Antibody substitutions against a mycobacterial DUF4873 protein

The target is a DUF4873 domain-containing protein from Mycobacteriaceae: MTAHDDGVYAGPASLVVDDQRHPVRIRLTGHLNAFDGHYHWQGTVHDAPAEVKAGRAVVLCIGDRDAPARLLEHTAAGDLMISGTGCPPFWP

The starting binder is an antibody Fv: VH: QVQLVQSGAEVKKPGASVKVSCKAFGYVSTNYDIHWVRQAPGQGLEWVGWILPKNGETRYAQKFQGRVTMTRDTSISTAYMELSRLRSDDTAVYYCARPSESYRRALGSWGQGTMVTVSS VL: DIQMTQSPSSVSASVGDRVTIACQASQYINDYLNWYQQRPGKAPQLLIYAAELRHSGVPSRFSGSGSGTDFTLTINSLQPEDFATYYCQQPGNEPWTFGGGTKLEIK

The two are predicted to dock like this:
Amino acid sequence: MTAHDDGVYAGPASLVVDDQRHPVRIRLTGHLNAFDGHYHWQGTVHDAPAEVKAGRAVVLCIGDRDAPARLLEHTAAGDLMISGTGCPPFWP
Amino acid sequence: QVQLVQSGAEVKKPGASVKVSCKAFGYVSTNYDIHWVRQAPGQGLEWVGWILPKNGETRYAQKFQGRVTMTRDTSISTAYMELSRLRSDDTAVYYCARPSESYRRALGSWGQGTMVTVSS
Amino acid sequence: DIQMTQSPSSVSASVGDRVTIACQASQYINDYLNWYQQRPGKAPQLLIYAAELRHSGVPSRFSGSGSGTDFTLTINSLQPEDFATYYCQQPGNEPWTFGGGTKLEIK
């Protein structure tokens, strides 16, 4: 088992919501969850347009990689939170 | 928006080869893989593999390794699948398909299918 | 290879009914699950991707749910054009694999 205590991405991305692509900036971290054996990743979305709302399922795209994700509540600073499980789109 | 048009039906004898073409209209990018999926009469769907037109990279399901060859000609936006040493259980409709713009892991556009019949 | 098991293999229903189709993966596939509709004599068409996201032009009466190994396609208020065969498909691991299909027929 290869484990990552920490994985980090900060930079440009796209969110697909309602089959429409929205450019954003994103900051992600992730870890292998030892309890369930799956990699989990989460972070914040910046520069999202107003039509991109909390609570929505999305596809997160970084370069030519993509993964399913979910938008969560806003942070205190007003950025959307995002999470996903499995191979994140920021791995090579 | 993207239309995939395939070559016509083929009737082949066991041991022969068949080459099916898939031409893209409205194609925007060579950086989207073209998948091939087959369906035997009255049966479900079976993934054969993909080719990435940008660089010609291919992946084949192990069941077809050694008998299938996928190629492309980007100048005419066309992908090809050649299946050799045909046997009767290769009788199927062969589809080409392309990922949706929204998600590379979902086949959003499909060709109309090419019936390949293998009989003695 | 990841085996995808659909149930039921066929279902009879009337216009206006609600139908639920199940799909189970033989191992964990996160949310890597698509649903396709195939009308008789036609190529498959994408309905749902990433377990629950609707493809462009797909009516809201189609919804997907599930994660991990167990997934469901629900069709609310069936319409005449919905009588078709439905396939689930995992795109997480190669080879990509499809369920055996569920044929939805008019009662």

The site includes target strands carrying A57, V58, V59, D66, P68 and R70, along with R21, H38 and the loop residue D19. The binder meets it mainly through CDR-H3, CDR-L1 and CDR-L2. Numbering is sequential along each chain. All structures and outcomes here are computational estimates, not measurements.

Light-chain E52 in CDR-L2 rests against target A57 and forms a salt bridge with target R70. What does E52D do?

Prediction: Modelled affinity falls sharply, and no reliable binding pose emerges. Aspartate keeps the charge but is one carbon shorter, which suggests that reach matters.

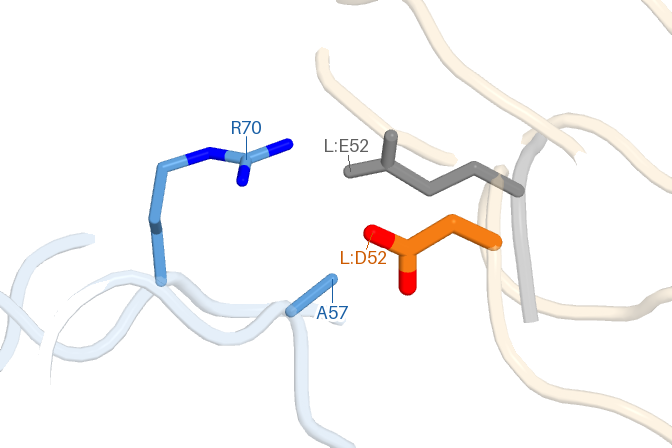
Light-chain E52D beside target A57 and R70, with the old side chain gray, the new one orange and target residues blue. Only one of the repeated predictions is pictured each time, with dashes for its possible hydrogen bonds; some don't hold up in repeat predictions, and the text doesn't count them.

Light-chain N30 in CDR-L1 only grazes target T85 and G86. How does N30D fare?

Prediction: The variant ranks lower. Its contacts there remain marginal, while light-chain Y32 gains a hydrogen bond to the target C87 backbone. These contacts do not explain the decline.

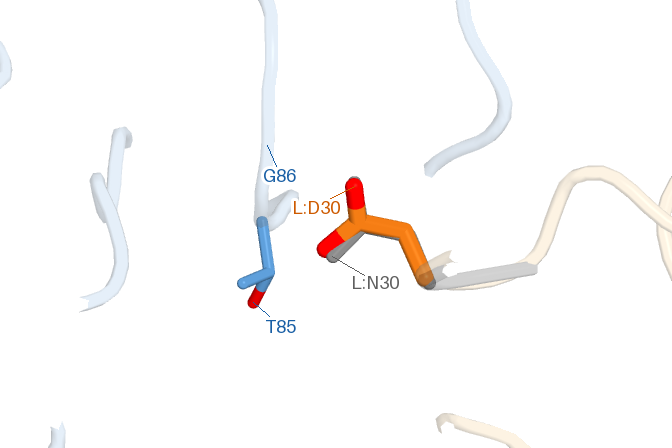
Light-chain N30D with target T85 and G86.

Light-chain Y28, also in CDR-L1, lies against target H38. What follows from Y28T?

Prediction: Computed binding is essentially unchanged, so tyrosine stays. Threonine also contacts H38, suggesting that the ring is dispensable.

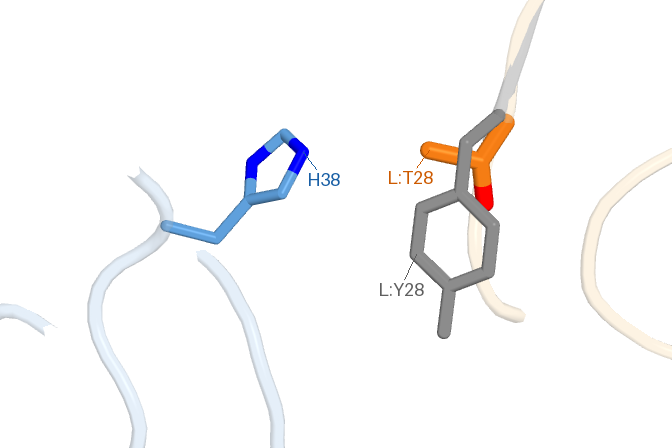
Light-chain Y28T near target H38, with the old binder overlaid on the new pose.

Heavy-chain Y103 in CDR-H3 sits against target V59 and D66. What happens when Y103F removes its hydroxyl?

Prediction: The modelled interface improves greatly, and this becomes the working design. Phenylalanine keeps those contacts and adds target P68. Without a hydroxyl to accommodate, the ring probably settles better against the nonpolar valine and proline.

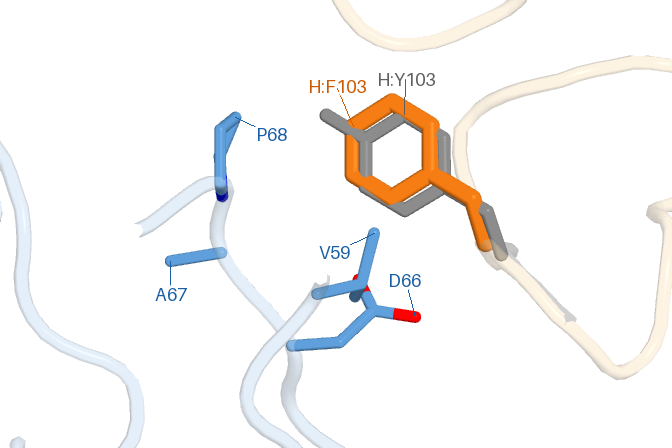
Heavy-chain Y103F with target V59, D66, A67 and P68.

Light-chain E52 touches target A57 and pairs with target R70. What if E52Q removes the charge but preserves the length?

Prediction: The variant ranks about the same, and glutamate is retained. Glutamine loses the salt bridge but still meets A57, so the charge appears optional.

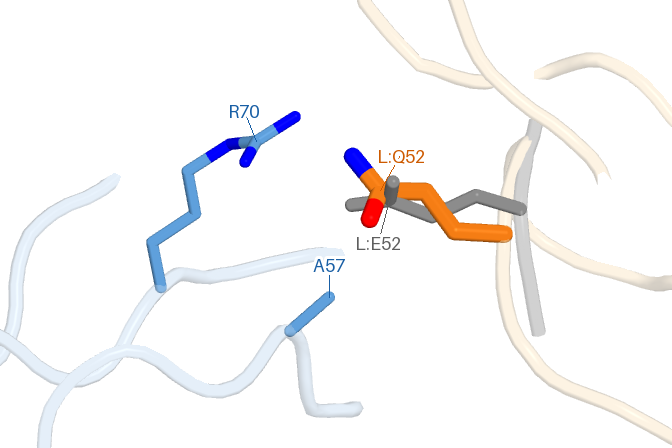
Light-chain E52Q with target A57 and R70.

Heavy-chain F103 now covers target V59, D66 and P68. What is the effect of F103D?

Prediction: This substitution is expected to reduce affinity severely, and the binder cannot be placed with confidence. Aspartate probably sacrifices nonpolar packing while bringing a negative charge near the acidic D66.

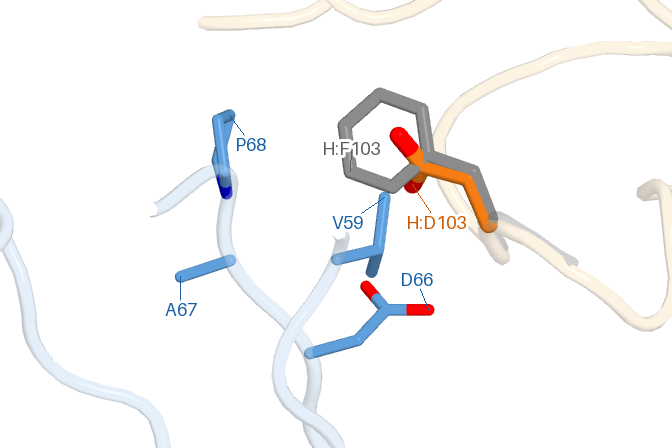
Heavy-chain F103D overlaid on the earlier design's pose, with target V59, D66, A67 and P68.

Light-chain Y28 leans on target H38. How does the much smaller side chain of Y28S compare?

Prediction: Modelled affinity holds roughly steady, and the substitution is not kept. Serine scarcely reaches H38, implying that this contact contributes little.

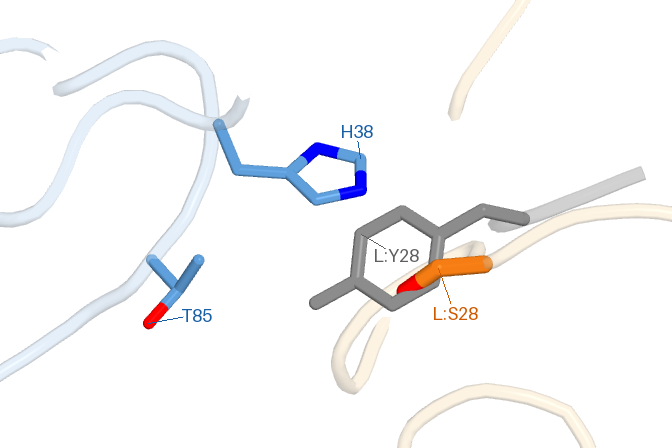
Light-chain Y28S with target H38 and T85.

Heavy-chain D33 in CDR-H1 has no persistent contact with the target. What does neutralizing it with D33N do?

Prediction: The ranking is about level, so aspartate remains. Asparagine makes no lasting contact either, consistent with a position outside the interface.

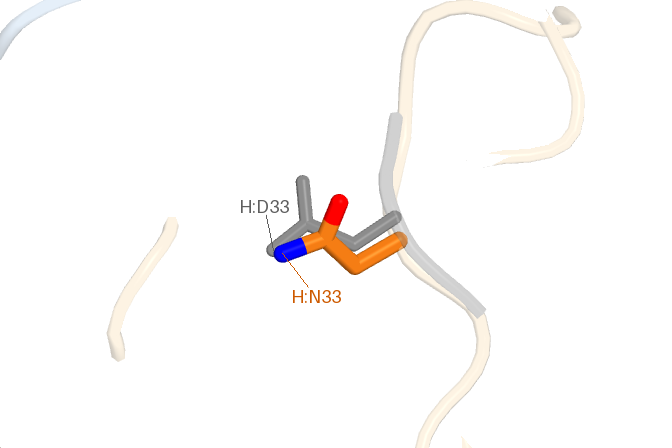
Heavy-chain D33N, with no target residue close enough to draw.

Heavy-chain F103 presses against target V59, D66 and P68. What about F103N, which is polar but uncharged?

Prediction: The modelled interface deteriorates badly, leaving no dependable pose. Since asparagine and aspartate both fare poorly, loss of the large nonpolar ring is a likelier cause than charge alone.

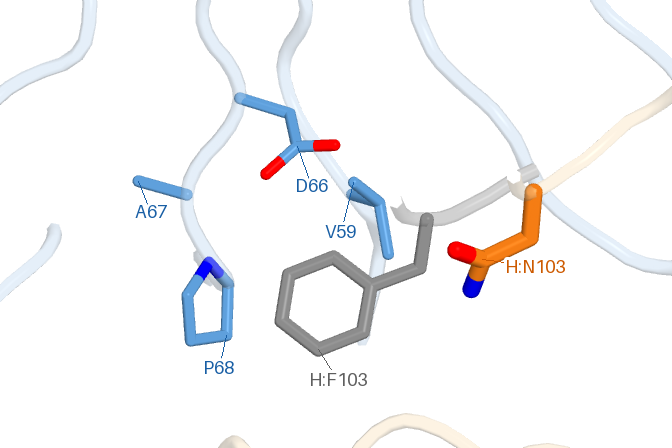
Heavy-chain F103N with target V59, D66, A67 and P68.

Light-chain E52 still contacts target A57 and R70. How does E52D behave with heavy-chain F103 in place?

Prediction: It again ranks far lower. Aspartate keeps the R70 salt bridge but loses the packing against A57, the reverse of the tolerated glutamine. Together, these variants suggest that length matters more than charge here.

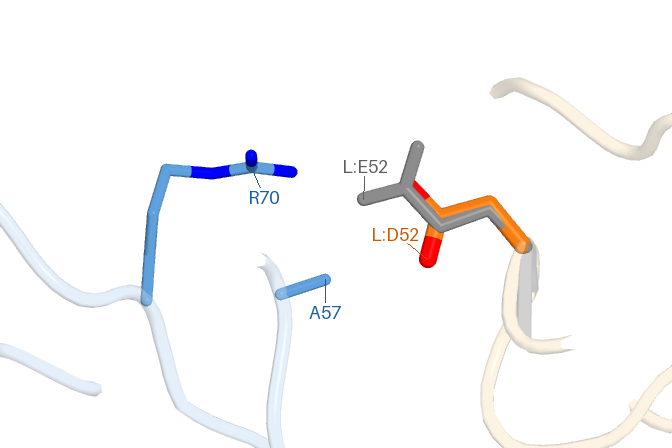
Light-chain E52D with target A57 and R70.

Heavy-chain N31 in CDR-H1 hydrogen-bonds to target D64 in the working design. What comes of N31S?

Prediction: Expected affinity is about the same, and asparagine stays. Serine has no steady contact with the target, so the bond to this loop seems to add little, perhaps because water can replace it.

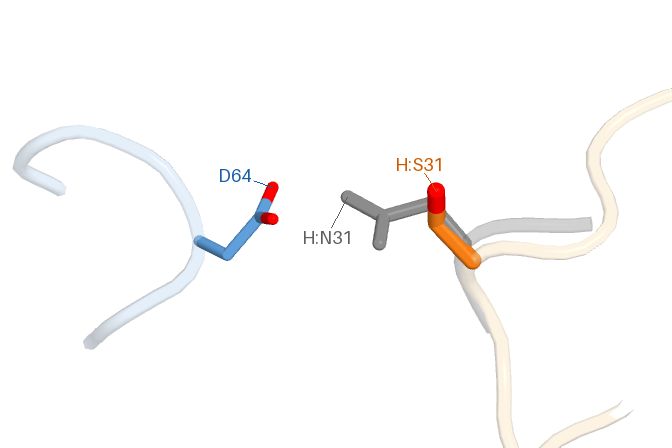
Heavy-chain N31S with target D64.

Heavy-chain S102 in CDR-H3 forms a hydrogen bond with target D19. How does S102V affect the design?

Prediction: Computed binding is strongly reduced. Valine nestles against target V16 and D19 without the hydrogen bond, while light-chain D31 gains a salt bridge to target R70. Covering the D19 carboxylate with a nonpolar group probably costs more than the new contacts return.

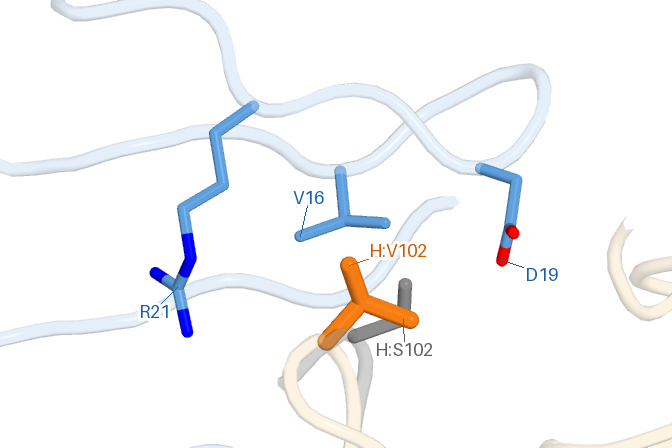
Heavy-chain S102V with target V16, D19 and R21.

Light-chain A50 in CDR-L2 touches target P68. What if A50W supplies a larger nonpolar surface?

Prediction: Modelled affinity falls steeply, with no well-defined pose. Tryptophan is probably too bulky for the space beside the proline.

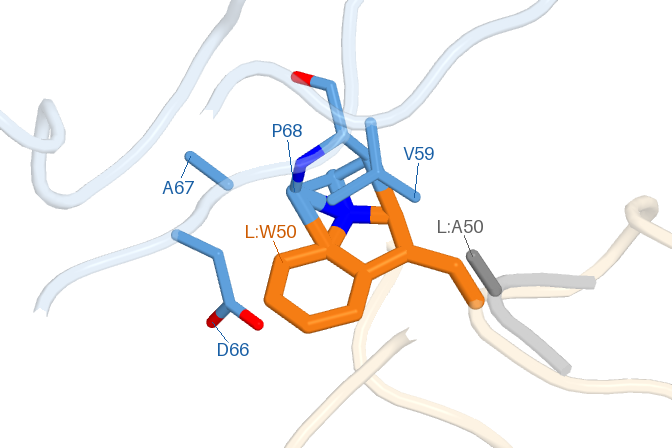
Light-chain A50W with target V59, D66, A67 and P68.

Heavy-chain R104 in CDR-H3 lies along target D64 and D66. It forms a salt bridge with D64 and a hydrogen bond to that residue's backbone, while its own backbone bonds to D66. What does R104H change?

Prediction: The variant ranks lower. Histidine preserves the D66 interactions but loses those with D64. Being shorter and mostly uncharged, it is probably a poorer partner for this acidic patch.

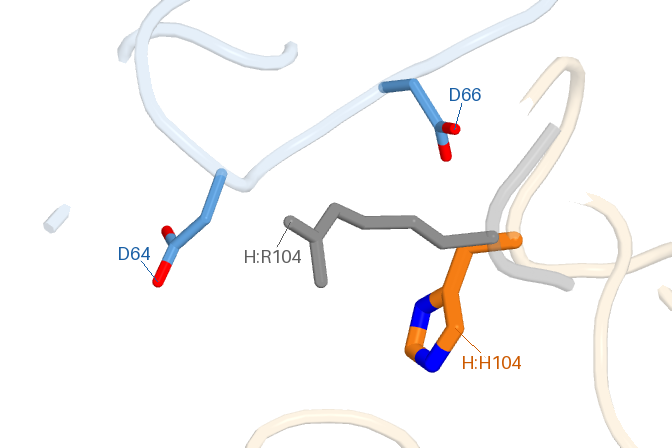
Heavy-chain R104H with target D64 and D66.

Light-chain D31 in CDR-L1 rests on target P68. What is the result of D31L?

Prediction: Computed affinity rises, and the substitution joins the working design. Leucine contacts target P68 and A69, a nonpolar surface that probably suits it better than aspartate. Elsewhere, light-chain Y49 gains packing on target D19 and a hydrogen bond to its backbone, and light-chain E52 bonds to the target A57 backbone. Light-chain A50 loses its P68 contact.

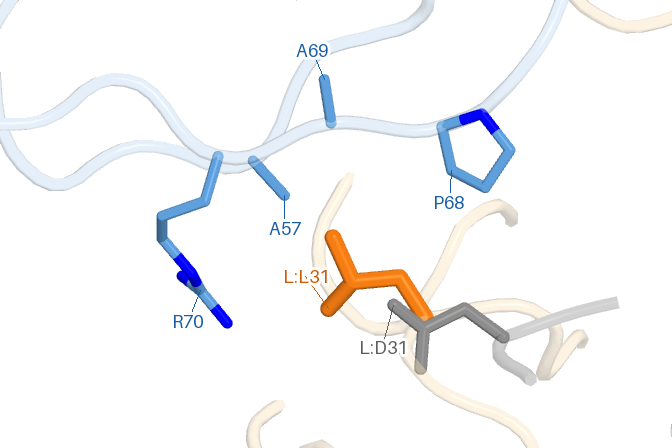
Light-chain D31L with target A57, P68, A69 and R70.

Light-chain L53 in CDR-L2 lies against target V17, A57 and V58. How does L53N, similar in size but polar, compare?

Prediction: The substitution is expected to enhance affinity and is carried forward. Asparagine hydrogen-bonds to target R56 and to the backbones of target D18 and A57. Salt bridges also appear from light-chain E52 to target R56 and from light-chain R54 to target D18. The amide probably satisfies backbone groups that leucine could only cover, a reminder that nonpolar residues still offer polar partners.

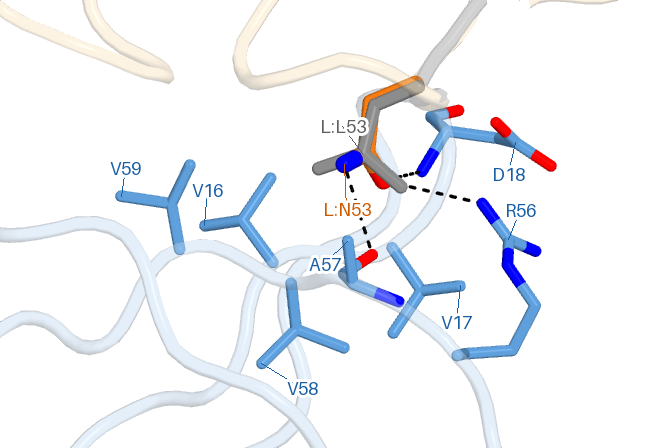
Light-chain L53N with target V17, D18, R56, A57 and V58.

Heavy-chain S102 retains its hydrogen bond to target D19. What happens with S102N?

Prediction: Modelled binding is effectively unchanged, so serine stays. Asparagine bonds to target D19, its backbone and R21, and touches target V16. Light-chain R54 gains packing on target D18, while heavy-chain F103 loses it on target D66. Set beside valine, this suggests that a polar partner for D19 matters more than extra contacts.

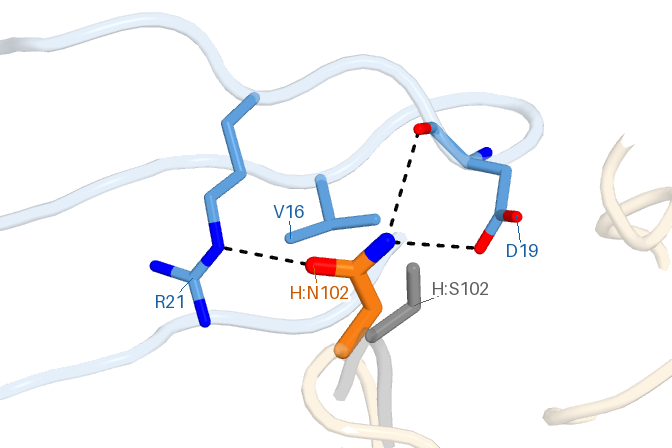
Heavy-chain S102N with target V16, D19 and R21.

The best design combines heavy-chain Y103F with light-chain D31L and L53N, ranks far above the start and has a confidently predicted interface: VH: QVQLVQSGAEVKKPGASVKVSCKAFGYVSTNYDIHWVRQAPGQGLEWVGWILPKNGETRYAQKFQGRVTMTRDTSISTAYMELSRLRSDDTAVYYCARPSESFRRALGSWGQGTMVTVSS VL: DIQMTQSPSSVSASVGDRVTIACQASQYINLYLNWYQQRPGKAPQLLIYAAENRHSGVPSRFSGSGSGTDFTLTINSLQPEDFATYYCQQPGNEPWTFGGGTKLEIK

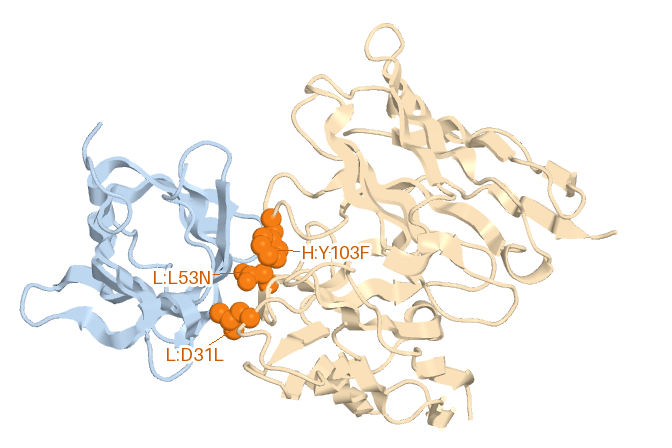
The final complex, with the target pale blue, the binder pale orange and side chains that differ from the start as orange spheres.

Against this target, the predictions favor nonpolar packing around target V59, P68 and A69, supplied by phenylalanine at heavy-chain 103 and leucine at light-chain 31, with light-chain 50 kept small. Around that patch they favor polar partners: serine or asparagine at heavy-chain 102 for target D19, arginine at heavy-chain 104 near target D64 and D66, and asparagine at light-chain 53 for target R56 and the nearby backbone. Light-chain 52 does best with the length of glutamate or glutamine. Light-chain Y49, H55 and S56 also engage target D19 in the final model, although no variant tests them.

Light-chain 28 and heavy-chain 31 and 33 tolerate the substitutions tried. The predictions argue against small polar residues at heavy-chain 103, valine at heavy-chain 102, histidine at heavy-chain 104, tryptophan at light-chain 50, and aspartate at light-chain 30 or 52.